# Shaping a nanobody interface with ALKBH7

The starting design was a nanobody of 122 residues, set against its target mainly through two loops, CDR2 and CDR3. The target was mitochondrial alpha-ketoglutarate-dependent dioxygenase alkB homolog 7 (ALKBH7), from a jawed vertebrate. Every structure and outcome described here was computed, and none was measured in an experiment.

Target sequence: MKGLLAALKRAHSLAVYICRSCHAQSIELSLKNHHELMVGSSRELLQKLGSQVEVRTGFITEEEEAALVQELEPGLKKKRYEFDHWDDAIHGYRETERLSWGPACEQILNRVRSVAFPEGSPLLGPVHILDLDKNGYIKPHVDSVKFCGSTIAGLSLLSDSIMRLVKEDHSQEWLDLLLSRRSLYIIRDQARYNYTHEILKDEDSFFNGRRVPRQRRISVICRNLPV

Starting design: QVQLQESGGGLVQAGGSLRLSCAVSGSIVILFSMDWYRQAPGKQRELVASLRYFGRKKYADSVKGRFTITRDNAKNTVYLQMNSLKPEDTAVYYCHAKLAERNPDGEEEDYWGQGTQVTVSS

This is the structural model for those sequences.
């Protein structure tokens, strides 16, 4: 009894210490990654948004990327790229939605869901697959608030790209996210509701003055439902 | 078995309005991307409007600003509100539902309604 109680107290103290250490380490990592993954109009904006905007590099392995692409290519290659006609916001694209996946890919998506969405948040069942041609891009937009909830999470396959967020009616408040190949991005809350987001086309694809070439890009996008 | 039933077509004067309905049975509408197609006599079937399950809408250039696609999840129904109708909008309008892909081979499951006639007189 006494030994168990002491062990439980030490485990509790260690858990509290680990929690403080993780929090400090998370803040430190955010500050260190400021120039590498995110550039904003001000340091205050990046601090205000905090974890509402995340980019996690190397979230999937090369093997996991290959598994996703192998599963998606048959459906995608049947489609032609749409450049001008149907969508004012998305150009040079083809798309589909996936409801079910093979076991390896389902494990990847479960990892996305576990890190991105609030506990107990109901999720949109179908996963959105957006395939951008190398010359394709997405203009500034905000996802439907009637159909989509507080969180958007996407895997970036095949290409690096730049996601730009601009606050509606306050164009001086902006940030650029470097979405490296095989990374996960997450946009939450204010960043999801009050900022437009876009994917820059190849000719505009610069991050901190450095060229970020665009190639064909597949995004695997999970969303939750509104509360 | 998934079934789509269109209604709301008819004869209308140019400049008038109609609302088409597409009731979905045998499944839940939020699992589909929902489309409206139309086919005029002697012409190929063309996409008019699309609503993705996450709410993004697409419109053919010929109908932008005049037509609106909406979805009522509680009624399991998709609508096409057609305003400022023109004689060139005369066609059979088809509801189309595309189920999210369930198969690694990329096989798509899609469903069509029987169509509803819209006739716009000058």
């Amino acid at each position: 009894m006494k030994g168990l109680l002491a062990a439980l107290k030490r485990a509790h103290s260690l858990a509290v210490y680990i929690c403080r250490s993780c929090h400090a380490q998370s803040i430190e990592l955010s500050l260190k990654n400021h120039h590498e993954l995110m550039v904003g109009s001000s340091r205050e904006l990046l601090q205000k948004l905090g974890s509402q905007v995340e980019v996690r590099t190397g979230f999937i392995t090369e093997e996991e990327e290959a598994a996703l692409v192998q599963e998606l290519e048959p459906g995608l290659k049947k489609k032609r790229y749409e450049f001008d006609h149907w969508d004012d916001a998305i150009h040079g694209y083809r798309e589909t939605e996936r409801l079910s996946w093979g076991p390896a890919c389902e494990q990847i998506l479960n990892r996305v869901r576990s890190v991105a969405f609030p506990e107990g948040s109901p999720l949109l069942g179908p996963v959105h697959i957006l395939d951008l041609d190398k010359n394709g891009y997405i203009k500034p937009h905000v996802d439907s608030v009637k159909f989509c909830g507080s969180t958007i999470a996407g895997l970036s396959l095949l290409s690096d790209s730049i996601m730009r967020l601009v606050k509606e009616d306050h164009s001086q408040e902006w940030l650029d996210l470097l979405l490296s190949r095989r990374s996960l991005y997450i946009i939450r809350d204010q960043a999801r509701y009050n900022y437009t987001h876009e994917i820059l086309k190849d000719e505009d694809s610069f991050f901190n003055g450095r060229r970020v070439p665009r190639q064909r890009r597949i995004s695997v996008i999970c969303r939750n439902l509104p509360v | 078995q998934v079934q789509l039933q269109e209604s709301g077509g008819g004869l209308v004067q140019a400049g008038g309005s109609l609302r088409l309905s597409c009731a979905v049975s045998g499944s839940i509408v939020i699992l589909f991307s929902m489309d409206w197609y139309r086919q005029a006599p002697g012409k190929q079937r063309e996409l008019v409007a699309s609503l993705r399950y996450f709410g993004r809408k697409k419109y053919a250039d010929s109908v932008k600003g005049r037509f609106t696609i909406t979805r009522d999840n509680a009624k399991n129904t998709v609508y096409l509100q057609m305003n400022s109708l023109k004689p060139e909008d005369t066609a059979v309008y088809y509801c189309h539902a595309k189920l999210a892909e369930r198969n690694p081979d990329g096989e798509e499951e899609d469903y069509w309604g029987q169509g509803t006639q819209v006739t716009v007189s000058s």

Residues are numbered sequentially along each chain, not by an antibody scheme. In CDR2, Arg52, Arg56 and Lys58 met an acidic patch formed by target Asp87, Glu95 and Glu97. Beside them, binder Tyr53 and Phe54 lay on a surface that included target Leu124, Pro126, His128 and Arg223. CDR3 ran along the target from Thr96 to Ser100, while framework residues rested on target Trp86 and Phe147.

## The charged and aromatic face of CDR2

Round 1 put threonine in place of both Arg52 and Arg56. Arg52 had formed a salt bridge with target Glu97, while Arg56 had bridged target Asp87 and Glu95 and leaned on Ile90. Taken together, the substitutions were predicted to disfavor binding strongly. No reliable bound arrangement emerged, probably because short, neutral threonines could not replace the salt bridges. The starting design was retained.

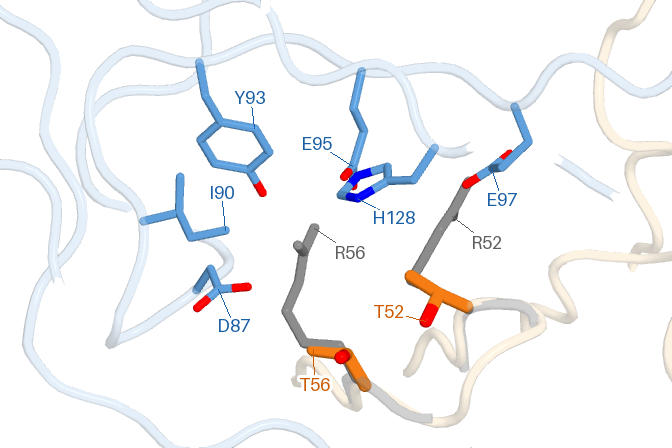
Threonine in place of Arg52 and Arg56, laid onto the earlier pose near target Asp87, Glu95 and Glu97, with old side chains gray, new ones orange and target residues blue. In every panel, a dashed line is a polar contact in that particular model; only those that persist from model to model count as bonds in the text.

Round 2 put tryptophan in place of Tyr53 and arginine in place of Gly106. Tyr53 had lain against target Glu97, Leu124 and Pro126, hydrogen bonding to the Pro126 backbone, and Gly106 had grazed target Lys78. This pair hurt predicted binding and was dropped. Tryptophan kept the old contacts and reached target His128, and arginine still only grazed Lys78. Elsewhere, binder Lys58 and Lys64 lost salt bridges and Arg102 lost a backbone hydrogen bond, suggesting that added bulk had shifted the fit.

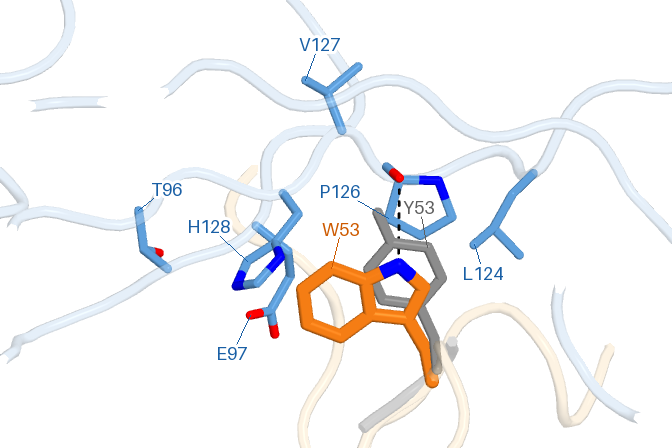
Tryptophan in place of Tyr53, beside target Glu97, Leu124, Pro126 and His128.

Round 3 put leucine in place of Phe54, which had rested on target His128 and Arg223, and threonine in place of Gly106, near target Lys78. Introducing them greatly decreased predicted affinity, and neither was kept. The binder could not be placed with confidence. Losing the flat ring or restricting a flexible glycine position could each have been responsible.

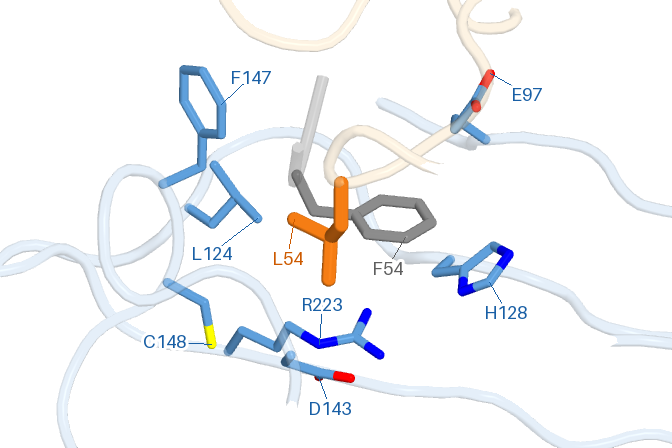
Leucine in place of Phe54, with target His128, Phe147 and Arg223.

Round 4 put tyrosine in place of Arg56, the partner of target Asp87 and Glu95, and glutamate in place of Asp105, which had brushed target Lys78. The variant was predicted to bind far less strongly than the best design so far. Tyrosine lay against target Ala89 and Ile90 and hydrogen bonded to the Ala89 backbone, while glutamate made only glancing contacts. These probably did not repay the lost salt bridges, and the pair was discarded.

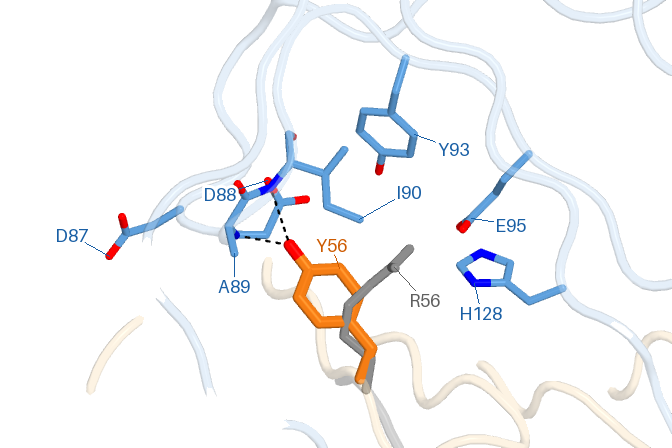
Tyrosine in place of Arg56, among target Asp87, Ala89, Ile90 and Glu95.

## CDR3 beside target Lys79

Round 5 put arginine in place of Glu108, which had formed a salt bridge with target Lys79. This single substitution sharply lowered computed affinity and was rejected. No dependable pose remained. The likely cause was charge reversal, which would turn attraction to the lysine into repulsion.

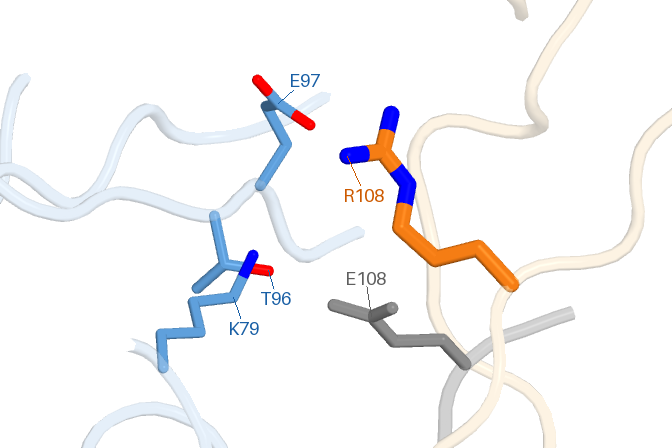
Arginine in place of Glu108, near target Lys79, Thr96 and Glu97.

## The surface around target Glu97 and Phe147

Round 6 put phenylalanine in place of Tyr53, which had hydrogen bonded to target Pro126, and tryptophan in place of Arg56, which had engaged the acidic patch. As a pair, they appeared to disfavor modelled binding heavily and were set aside. Phenylalanine preserved the ring contacts without the hydrogen bond. Tryptophan met target Ile90 and His128 but formed no salt bridges, again suggesting a need for positive charge at position 56.

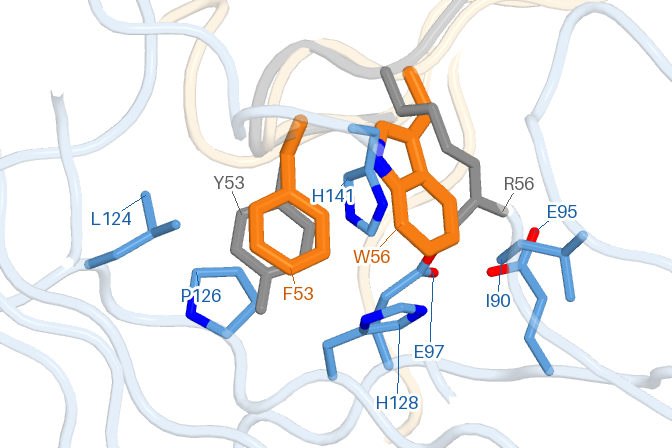
Phenylalanine in place of Tyr53 and tryptophan in place of Arg56, with target Ile90, Glu95, Pro126 and His128.

Round 7 put proline in place of Tyr53, whose ring had covered target Leu124 and Pro126, and tyrosine in place of Glu101. Glu101 had contacted target Thr96 and Arg98 and paired its backbone with Glu97 and Leu99. The substitutions badly hurt predicted binding and were not kept. No convincing complex formed. Proline removed a ring and may have distorted CDR2, although its effect could not be separated from the tyrosine's.

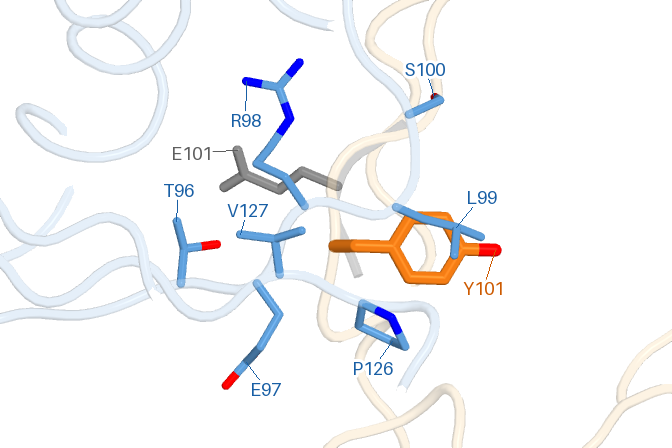
Tyrosine in place of Glu101, laid onto the earlier pose beside target Thr96, Glu97, Arg98 and Leu99.

Round 8 put phenylalanine in place of Leu51, which had skimmed target Phe147, and asparagine in place of Arg52, the partner of target Glu97. Introducing the pair decreased predicted affinity steeply, so it was abandoned. The pose became uncertain. As in round 1, losing the Arg52 salt bridge was a plausible cause, though crowding at position 51 was also possible.

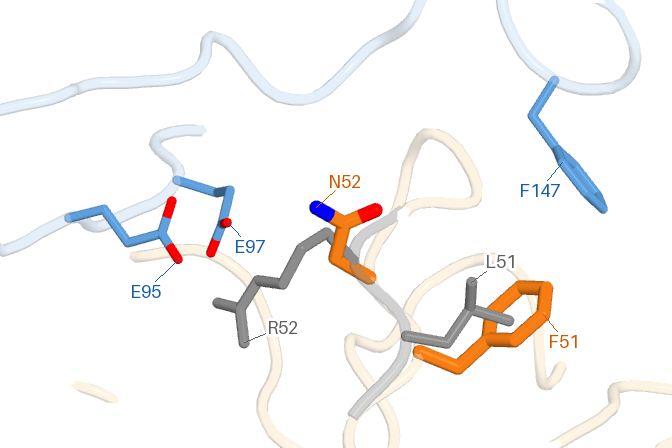
Asparagine in place of Arg52 and phenylalanine in place of Leu51, with target Glu95, Glu97 and Phe147.

Round 9 put glutamate in place of Gly55, which had lightly met target Ser144 and Phe147, and isoleucine in place of Asp105, near target Lys78. The variant was expected to bind far more weakly than the starting design, still the best design so far. Glutamate pressed against Ser144 and Phe147, and isoleucine against target Pro74. However, binder Arg52 lost its salt bridge and Tyr53 its hydrogen bond, so the new contacts seemed to displace more valuable ones.

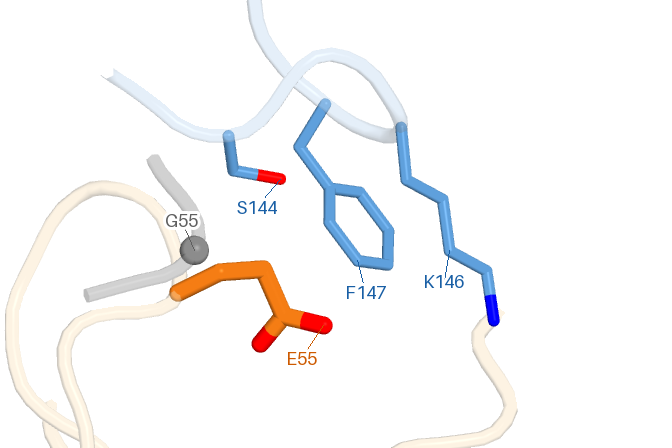
Glutamate in place of Gly55, next to target Ser144, Lys146 and Phe147.

Round 10 put tyrosine in place of Phe54, on target His128 and Arg223, and aspartate in place of Glu107, which had lacked a consistent partner. Introducing them raised predicted affinity, and both were carried forward. Tyrosine kept the ring contacts and added hydrogen bonds to target Glu95 and His128, while aspartate formed a salt bridge with target Lys78. Either conservative change, or both, could have supplied the gain.

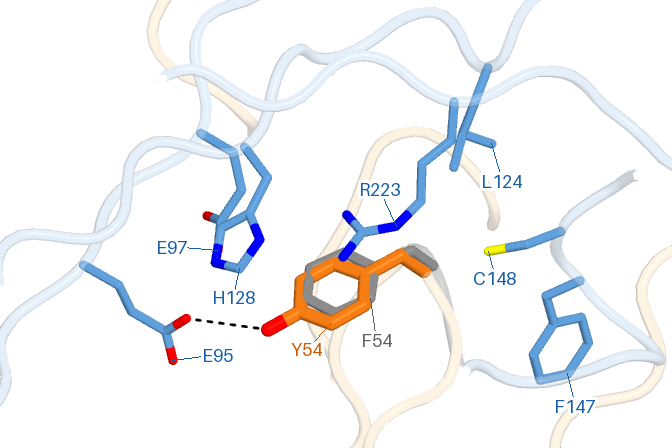
Tyrosine in place of Phe54, among target Glu95, His128 and Arg223.

Round 11 put phenylalanine in place of Tyr53 and glycine in place of Asp105. Tyr53 had by now been hydrogen bonding to the backbone of target Pro126 and His128, and Asp105 had brushed target Pro74 and Lys78. Taken together, the substitutions appeared to favor predicted binding, and both joined the best design so far. Phenylalanine gave up those bonds but lay against target Glu97, Leu124, Pro126 and His128, while glycine made only faint contacts. The contacts did not clearly explain the gain. They did suggest that the hydroxyl was dispensable, and that tryptophan had been the larger liability in round 6.

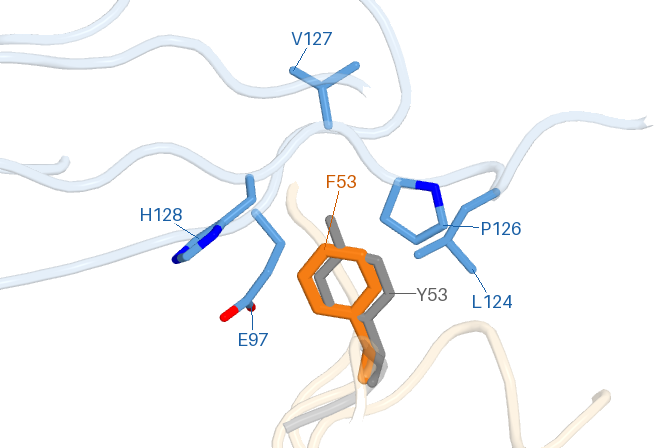
Phenylalanine in place of Tyr53, beside target Glu97, Leu124, Pro126 and His128.

Round 12 put histidine in place of Leu51, now resting on target Phe147, and valine in place of Tyr59, at the edge of target Trp86. This pair scarcely changed predicted binding and was not adopted. Each new residue reproduced the old contact, suggesting some tolerance at both positions.

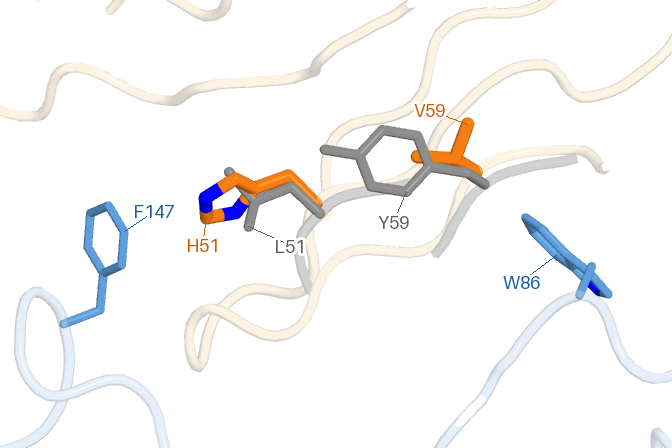
Histidine in place of Leu51 and valine in place of Tyr59, with target Trp86 and Phe147.

## CDR3 along target Thr96 to Ser100

Round 13 put alanine in place of Ser50, which had grazed target Trp86, and glutamine in place of Arg102, which had touched target Leu99 and made a backbone hydrogen bond to Ser100. Introducing them left predicted affinity about the same, and neither was retained. Alanine had no lasting contact. Glutamine preserved both interactions, which apparently did not require a charge.

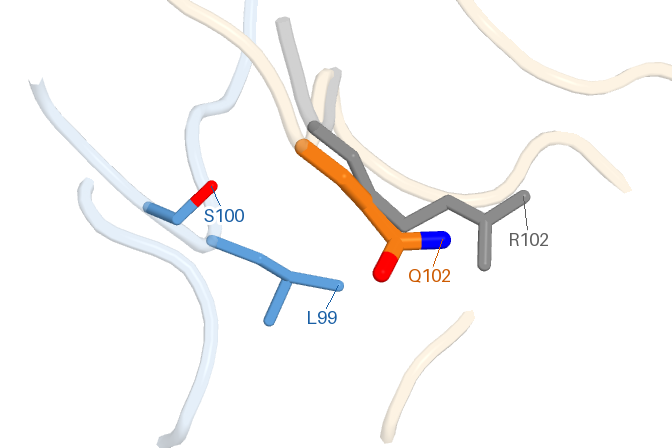
Glutamine in place of Arg102, beside target Leu99 and Ser100.

Round 14 put arginine in place of binder Lys98, which had sat near the like charge of target Lys79. The variant was predicted to bind about as strongly as the best design so far, which therefore stood. Arginine made no stable target contact. Binder Arg56 gained a hydrogen bond to target Tyr93 while Tyr54 lost its bond to target His128, so small effects may have cancelled.

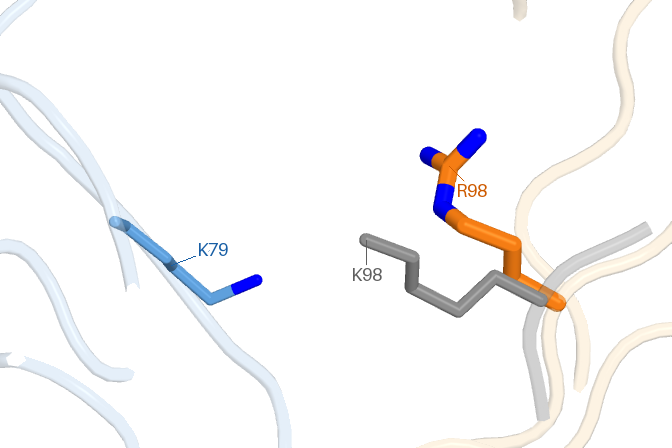
Arginine in place of Lys98, shown with target Lys79.

Round 15 put proline in place of Glu101, which had hydrogen bonded to target Thr96, leaned on Thr96 and Arg98, and paired with the backbone of Glu97 and Leu99. Introducing proline raised predicted affinity, and it was kept. It only skimmed target Glu97, Leu99 and Ser100, and some contacts with target Pro126 and His128 were lost. However, binder Ala100 gained contact with target Arg98, Asn103 a backbone hydrogen bond to target Ser100, and Arg56 a hydrogen bond to target Tyr93. Proline may have held the loop in a suitable shape, although the contacts alone did not establish this.

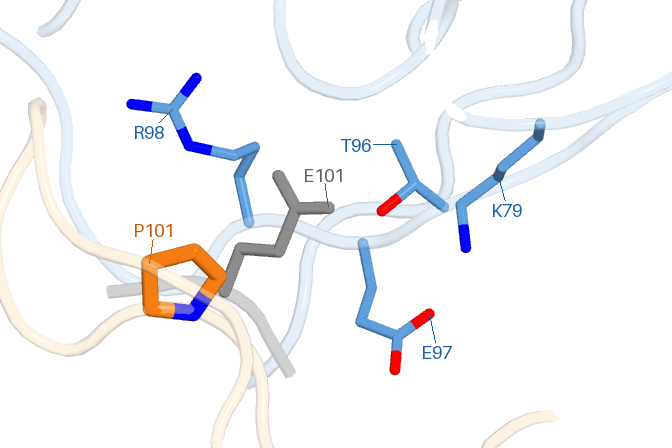
Proline in place of Glu101, near target Thr96, Glu97 and Arg98.

## The interface as a whole

The best design overall carried Phe53, Tyr54, Pro101, Gly105 and Asp107. It had a confidently modelled interface and was predicted to bind far better than the starting design.

Final design: QVQLQESGGGLVQAGGSLRLSCAVSGSIVILFSMDWYRQAPGKQRELVASLRFYGRKKYADSVKGRFTITRDNAKNTVYLQMNSLKPEDTAVYYCHAKLAPRNPGGDEEDYWGQGTQVTVSS

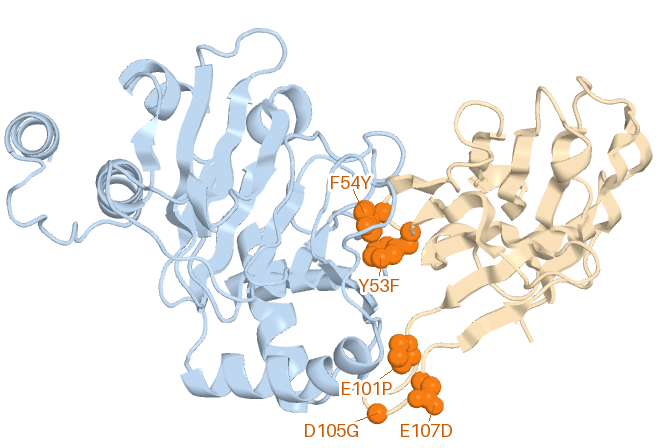
The final complex, with the target pale blue, the binder pale orange and side chains that differ from the start as orange spheres.

In CDR2, the predictions favored phenylalanine at 53 against target Leu124 and Pro126, tyrosine at 54 against target Glu95, His128 and Arg223, and arginine at 56 facing target Asp87 and Glu95. They also supported keeping Arg52, although it was only replaced in paired substitutions and its salt bridge was not among the final contacts. In CDR3, they favored proline at 101, backbone bonding to target Ser100, and acidic residues at 107 and 108 facing target Lys78 and Lys79. Of the retained substitutions, only the proline was tested alone.

The predictions argued against a positive charge at 108 and, less directly, against neutral residues at 52 or 56, loss of the rings at 53 or 54, and added bulk at 55 or 106. Extra contacts were a poor bargain when they cost the binder its salt bridges to the acidic patch.